# A nanobody against a RelE/StbE toxin, swap by swap

The surface this nanobody covers is a patch of β-strands with neighboring loops and a little helix, where tyrosines and aliphatic side chains lie among acidic and basic ones. It belongs to a RelE/StbE family mRNA interferase, the toxin of a type II toxin-antitoxin system. Every structure and binding outcome here is computed, not measured.

Target sequence: MRRIEKTSVFTKDLEHLSENIQKEAWEVVSILRDNIFDKQLEIKKLEGYKKIWRVTIKKDYRLIYTFDKECIYLLRIKHRKDIYRTQIS

Starting nanobody: DVQLQASGGGSVQAGGSLRLSCVASQNIEDFFMLGWYRQVPGSQRERVALIIAEVVLYAGSVEGRFTISRDNAKNSIYLQMNNLKPEDSAVYYCRAKDDSGYWGQGTQVTVSS

Computed backbone of the complex, before any changes:
Amino acid sequence: MRRIEKTSVFTKDLEHLSENIQKEAWEVVSILRDNIFDKQLEIKKLEGYKKIWRVTIKKDYRLIYTFDKECIYLLRIKHRKDIYRTQIS
Amino acid sequence: DVQLQASGGGSVQAGGSLRLSCVASQNIEDFFMLGWYRQVPGSQRERVALIIAEVVLYAGSVEGRFTISRDNAKNSIYLQMNNLKPEDSAVYYCRAKDDSGYWGQGTQVTVSS
């Protein structure tokens, strides 16, 4: 299973969300650890970036991440209205 | 094959600054992850700073003191190290990664109290 690494920005993003969204985000991360291309998840590439992905959390949120063979890197989690194809910082 | 040449290490007193450089033999835009790691004898290499796309990730112990940057035209990545502490003493390695990961040869940083 891949290790999980988080940016400090991701941690701050997550802490400001409701407990229900936080719980669902970690459940989705657990699914990604088991199968990085799980068919139950709504996964898309983030336009404008190589190897940057987004996954839907509870309909309205997007978790932004990348991965390699060893690790999943959690970059941001934001409401879908706040996500633009070129703005992840 | 990708070659990474790290430089800029040296000896400095606590509170001082150093700037590390790493020059790649290929276009660094080809890598999804660029960064710096460090290692003291007897320990595993530890992450210091990464650039993934436009997002930067720092180790907690260096956040606010170190800044990673890149210059695509020069195929280079940099680590500006300010307010250095003795615990920052280590060999610093640059890394560039796509499907394979590549390491520089390392540059020694020594911070004396």

Numbering runs sequentially along each chain, not by an antibody scheme. Each round makes swaps in the incumbent, the best binder so far, which is replaced only when a variant is predicted to be better.

## The CDR2 loop

Problem 1. Binder A53 has no reliable contacts, since the starting design cannot be placed confidently on the target. Suppose A53V is introduced. What happens to binding?

Solution. It probably weakens. The placement remains uncertain, so contacts cannot say why.

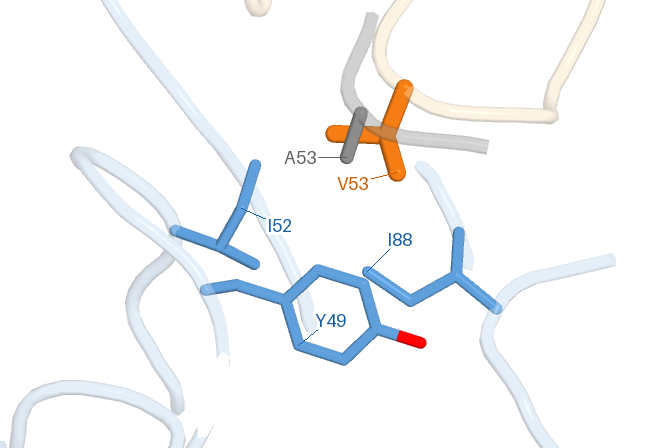
A53V is shown with the old side chain in gray, the new in orange, and target Y49, I52 and I88 in blue. These views use one predicted model apiece and draw its polar contacts as dashes; the discussion ignores those that don't recur across predictions.

Problem 2. Binder I52 likewise has no dependable partners. Which way does I52L move binding?

Solution. Downward, by prediction. There is still no trustworthy pose, but as the two residues are isomers, shape may matter.

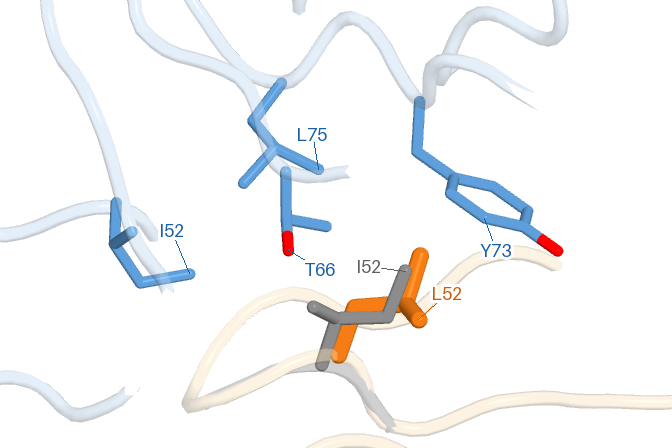
Binder swap I52L appears beside target I52, T66, Y73 and L75.

## CDR3, CDR1 and the target's charged loops

Problem 3. The contacts of binder K97, in CDR3, are also uncertain. Does K97N hurt or help?

Solution. It is predicted to help, and the variant becomes the incumbent. A credible pose emerges, with N97 grazing target D68. So faint a contact does not explain the gain.

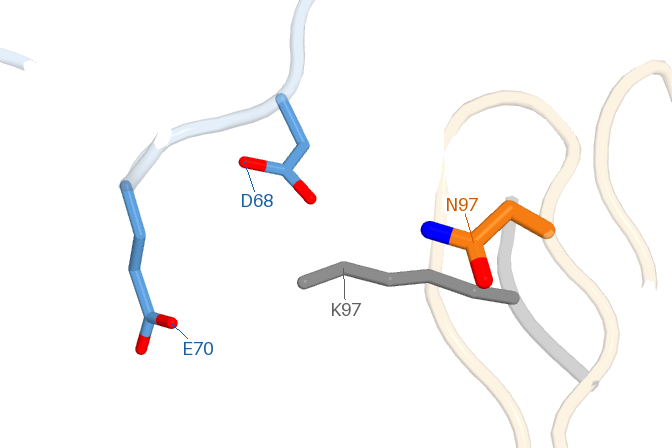
K97N is drawn with target D68 and E70.

Problem 4. Binder F32, in CDR1, rests against target K50, K51 and T66. What would F32T do to binding?

Solution. Probably very little. T32 only brushes target K50, K51 and I52, which suggests that the phenyl ring's packing is dispensable.

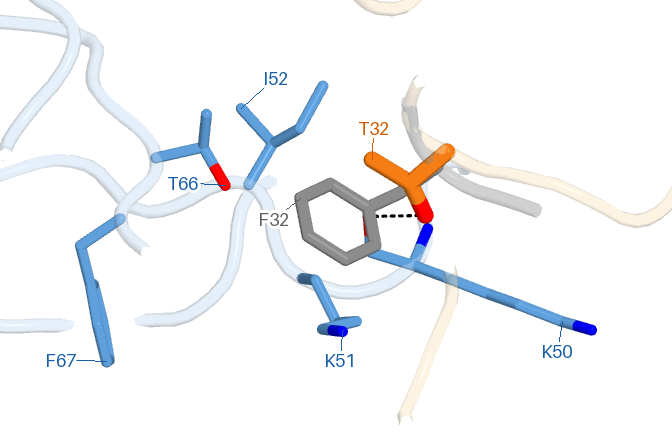
F32T appears with target K50, K51, I52, T66 and F67.

Problem 5. Binder F32 retains that packing, and N97 grazes target D68. In which direction does F32S+N97Y shift binding?

Solution. No shift is predicted. S32 skims target K51, Y97 skims target D68, and binder D98 now leans on K51. That new contact might offset lost packing, but the swaps cannot be judged separately.

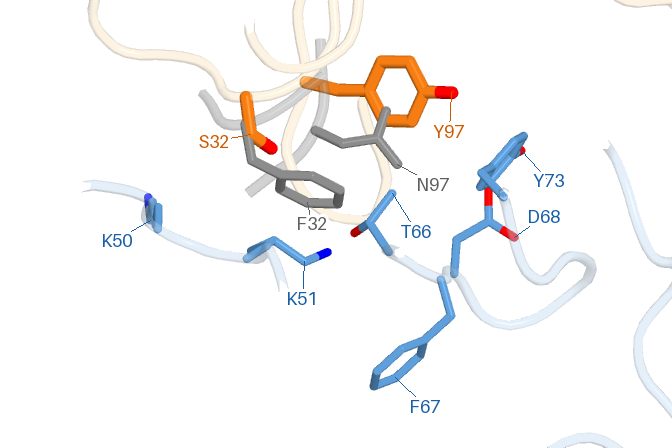
F32S+N97Y is shown with target K50, K51, T66, D68 and Y73.

Problem 6. Binder F32 lies against target K50, K51 and T66, while D99 in CDR3 forms a salt bridge with K51. Does F32R+D99F hurt or help?

Solution. It hurts predicted binding badly, and the pose becomes unreliable. Adding a positive charge and removing a negative one beside two lysines plausibly causes repulsion, though neither swap is tested alone.

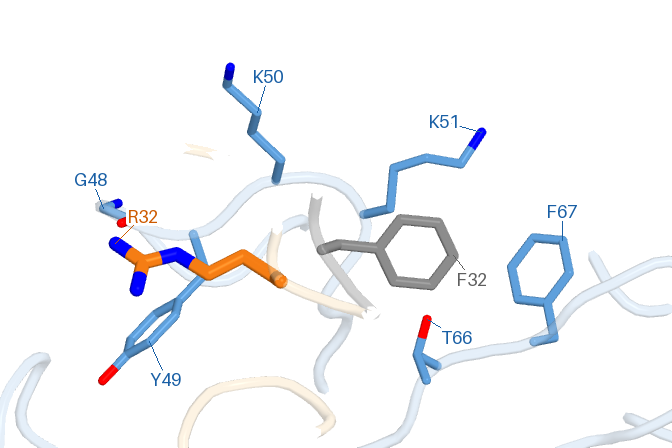
F32R, laid onto the earlier design's pose, is shown near target Y49, K50, K51 and T66.

Problem 7. Suppose D99N alone alters the binder's salt bridge partner for target K51. What happens to binding?

Solution. Little change is expected. N99 hydrogen-bonds to K51, so a neutral polar partner apparently suffices.

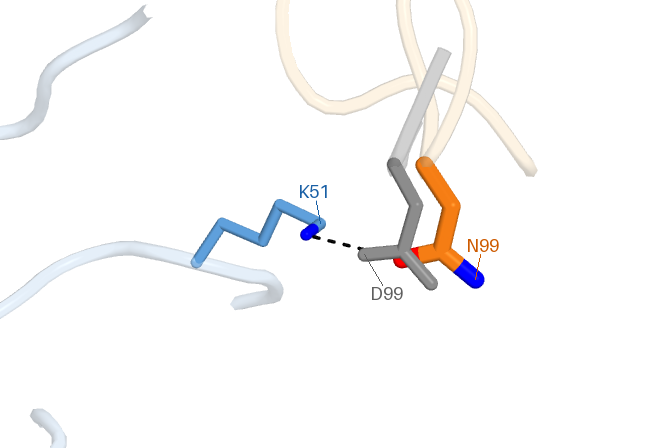
D99N is drawn beside target K51.

## CDR2 and CDR1 across the strands and their edges

Problem 8. Binder E54, in CDR2, nestles against target S89 and hydrogen-bonds to it. Which way does E54Q move binding?

Solution. Downward: modelled binding deteriorates, and the binder loses its settled placement. Glutamine can also hydrogen-bond, so the charge may matter in this particular incumbent.

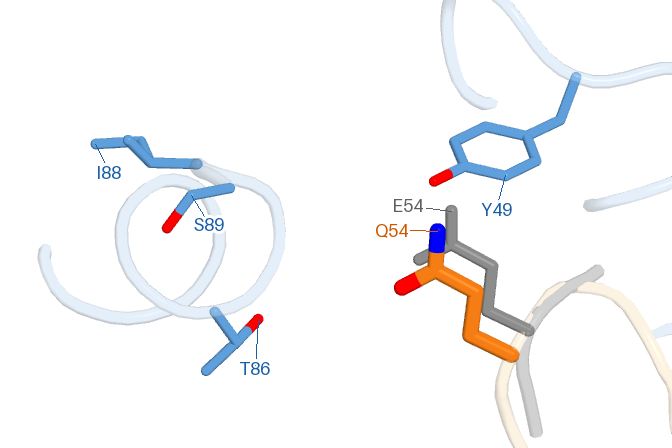
E54Q appears with target Y49, T86, I88 and S89.

Problem 9. Binder D30, in CDR1, just reaches target K50, and L57, in CDR2, sits on target E5 and T7. Does D30L+L57M hurt or help?

Solution. Neither, by prediction. L30 finds no lasting partner, while M57 spreads over target E5, K6, T7 and Y73. The effects may be small or may cancel.

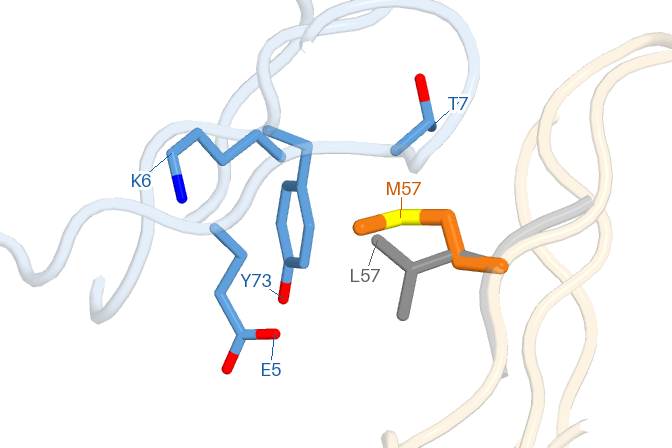
L57M is shown with target E5, K6, T7 and Y73.

Problem 10. Binder F32 still meets target K50, K51 and T66. What would F32N do to binding?

Solution. Probably little. N32 keeps only the packing against K50, again suggesting that a small polar residue can stand in for phenylalanine.

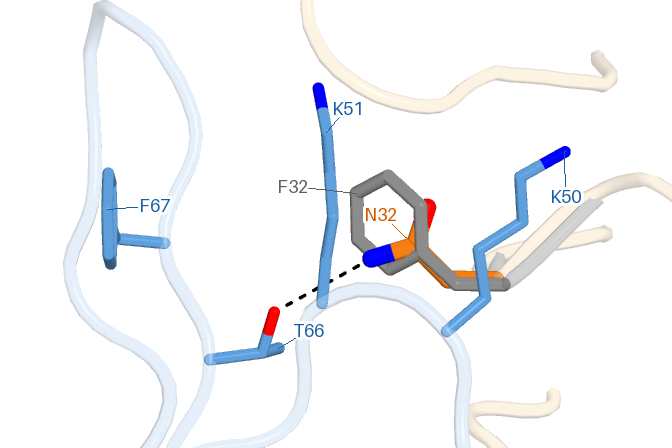
F32N is drawn with target K50, K51, T66 and F67.

Problem 11. From those same contacts, in which direction does F32Y shift binding?

Solution. Upward: predicted binding improves, and Y32 joins the incumbent. It touches the same target residues, while binder E54 loses its hydrogen bond to target S89. The added hydroxyl may suit these polar surroundings, but no new contact accounts for the gain.

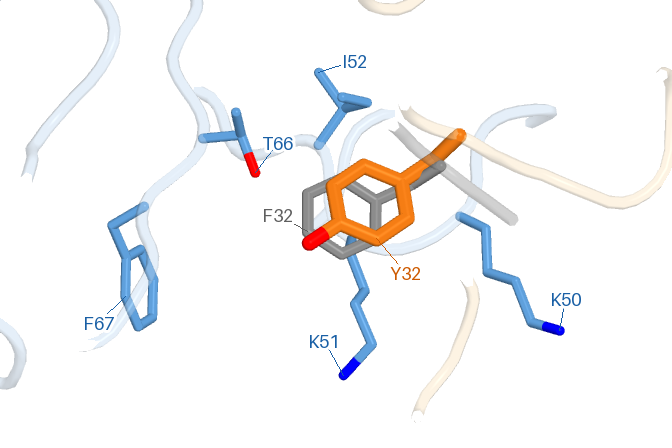
F32Y appears with target K50, K51, I52, T66 and F67.

Problem 12. In CDR2, binder V55 presses on target T7, I88 and S89, and V56 brushes T7. Does V55Y+V56T hurt or help?

Solution. It helps in the model, and both swaps are kept. Y55 lies against target L75 and R76, and T56 still brushes T7. Binder Y32 gains a hydrogen bond to the backbone of target F67, while binder A53 loses its packing against target I88. An aromatic ring suits both leucine and arginine's flat charged group, but this round cannot divide the credit.

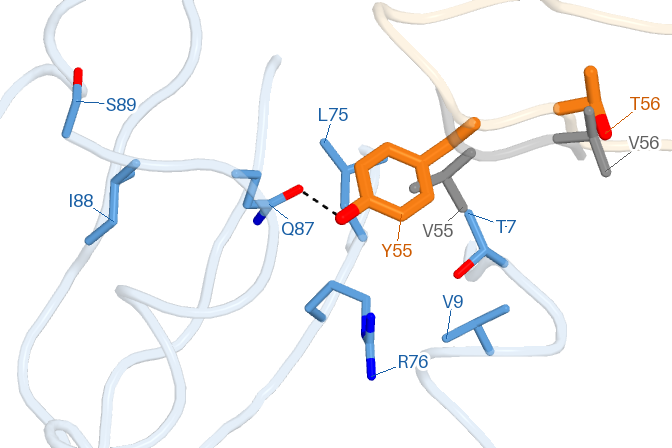
V55Y+V56T is shown with target T7, L75, R76, I88 and S89.

## Around target K51 and Y73

Problem 13. Binder D99 still forms its salt bridge with target K51. Suppose D99N is made in this incumbent. What happens to binding?

Solution. Probably little changes. A hydrogen bond to K51 again seems an adequate substitute.

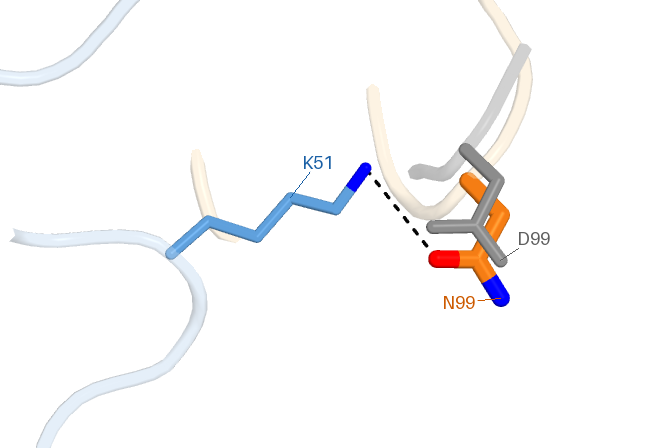
D99N appears next to target K51.

Problem 14. Binder L57 now covers target E5, K6 and T7. Which way does L57M alone move binding?

Solution. Neither way, by prediction. M57 adds target Y73 to those contacts, but the cost of ordering a more flexible chain may offset the extra reach.

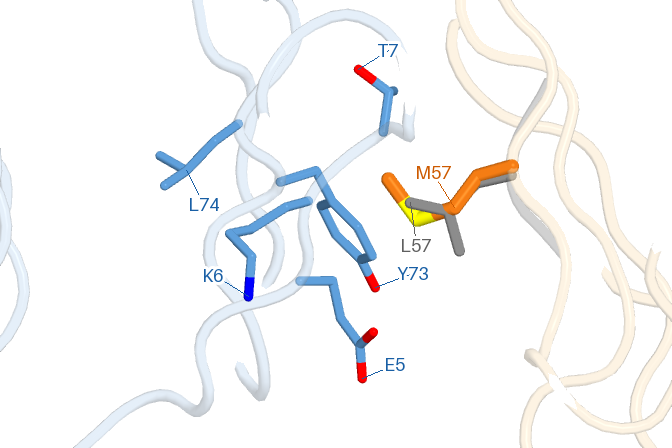
L57M is drawn with target E5, K6, T7, Y73 and L74.

Problem 15. Binder D98, in CDR3, makes only glancing contact with target K51. Does D98N hurt or help?

Solution. Likely neither. N98 is just as marginal, so the charge here seems to contribute little.

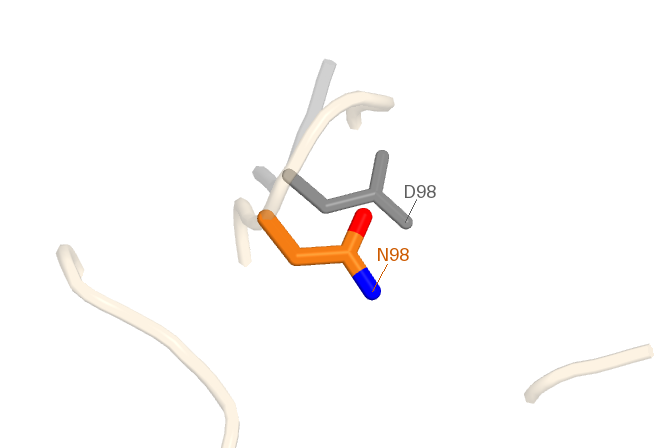
D98N is shown with no target residue close enough to draw.

Problem 16. Binder M33, in CDR1, rests on target D68 and Y73. What would M33I do to binding?

Solution. It likely improves, and I33 is carried forward. I33 keeps only the Y73 contact, while in CDR3 binder R95 gains a salt bridge with target E70 and binder N97 a hydrogen bond to target D68. The shorter side chain may leave room for these polar pairs to form.

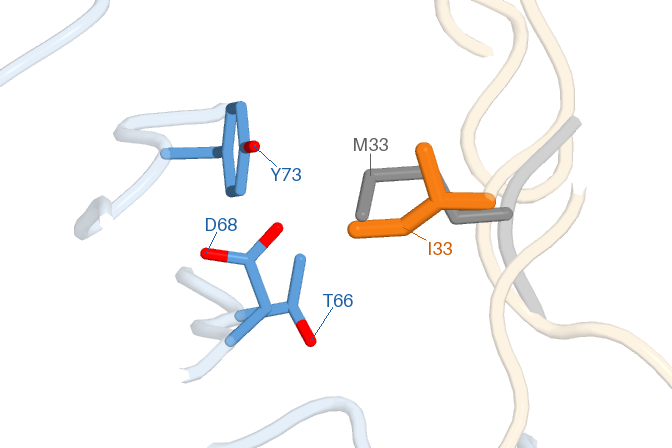
M33I appears with target T66, D68 and Y73.

## The loop bearing target Y49 and K50

Problem 17. Binder E54 now hydrogen-bonds to target Y49 and lies against both Y49 and I88. In which direction does E54Q shift binding?

Solution. No shift is predicted. Q54 settles against target S89 instead. Set beside round 8, this suggests that the charge's value depends on the rest of the interface.

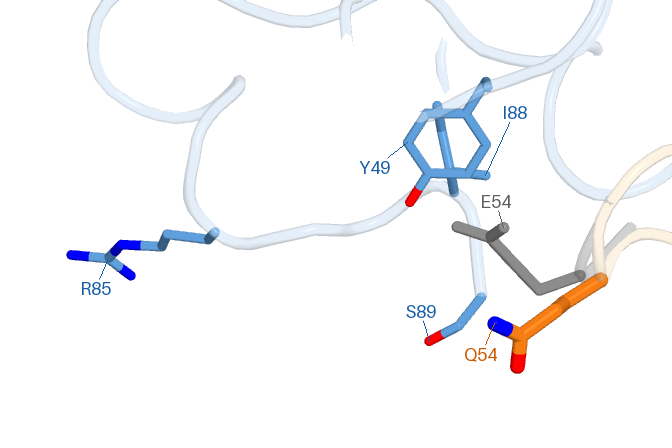
E54Q is drawn with target Y49, R85, I88 and S89.

Problem 18. Binder D30 hydrogen-bonds through its backbone to target K50. Does D30K hurt or help?

Solution. Neither, in the model. K30 merely grazes K50. Tolerance of both a lost bond and a reversed charge suggests a peripheral position.

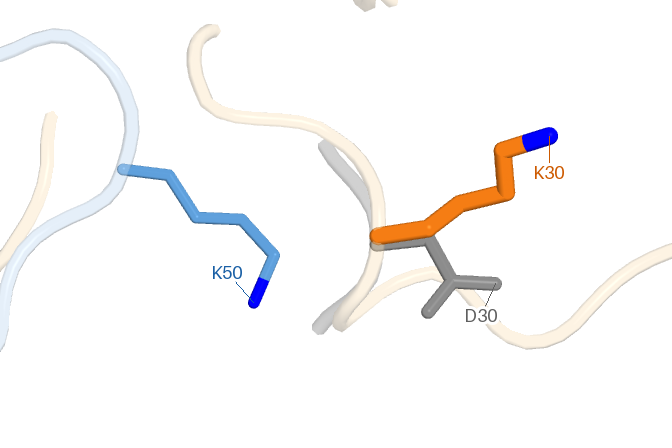
D30K is shown beside target K50.

Problem 19. Binder A53 sits against target Y49. Suppose A53Q is introduced. What happens to binding?

Solution. It probably weakens, although Q53 reaches both Y49 and I52 of the target. Valine also fares worse in round 1, so this position may have little room for anything larger than alanine.

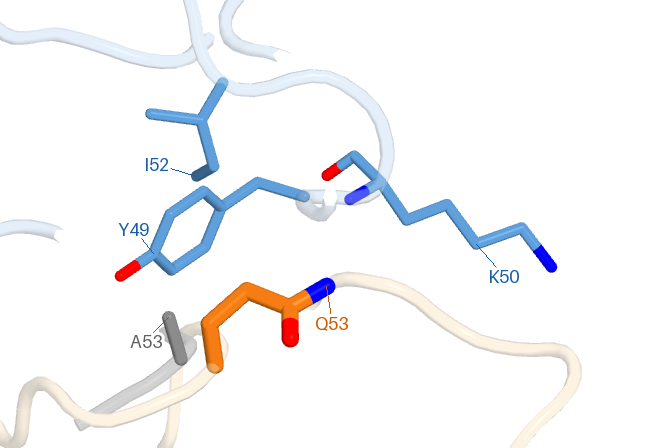
A53Q appears with target Y49, K50 and I52.

## The whole interface

The best design carries F32Y+M33I+V55Y+V56T+K97N. It is predicted to bind far better than the start, with moderate confidence in the modelled interface.

Final nanobody: DVQLQASGGGSVQAGGSLRLSCVASQNIEDFYILGWYRQVPGSQRERVALIIAEYTLYAGSVEGRFTISRDNAKNSIYLQMNNLKPEDSAVYYCRANDDSGYWGQGTQVTVSS

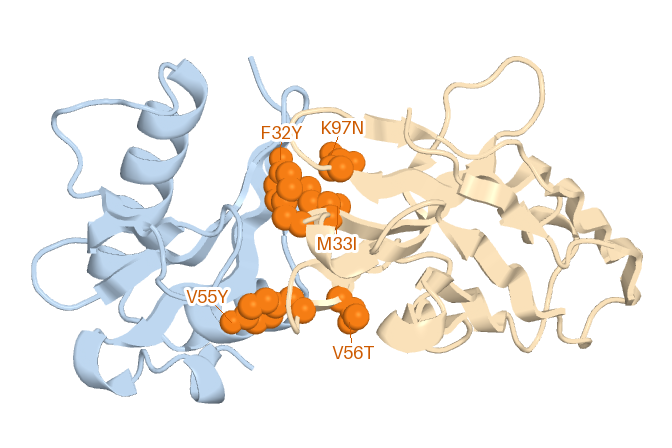
The final complex shows the target in pale blue and the binder in pale orange, with side chains that differ from the start as orange spheres.

Over the target's strands, the predictions favor hydrophobic and aromatic side chains. Binder I33, L50 and I52 gather on target Y73, with that I52 also reaching target T66 and L75. Binder Y55, introduced together with T56, covers target L75 and R76. Leucine or methionine serves at binder position 57, over target E5, K6 and T7.

Around this patch, they favor polar partners. Binder R95 and framework R47 form salt bridges with target E70 and E5 respectively, while binder N97 and E54 hydrogen-bond to target D68 and Y49. Tyrosine is the best residue tried at binder position 32, lying along target K50 and K51 and bonding to the F67 backbone. Either aspartate or asparagine at binder position 99 suits target K51, and binder positions 30 and 98 tolerate the swaps tried.

The predictions argue against enlarging binder A53, replacing binder I52 with leucine (tested only in the starting design), and placing F32R+D99F beside the target's lysines. Neutralizing binder E54 brings no predicted gain and can carry a cost.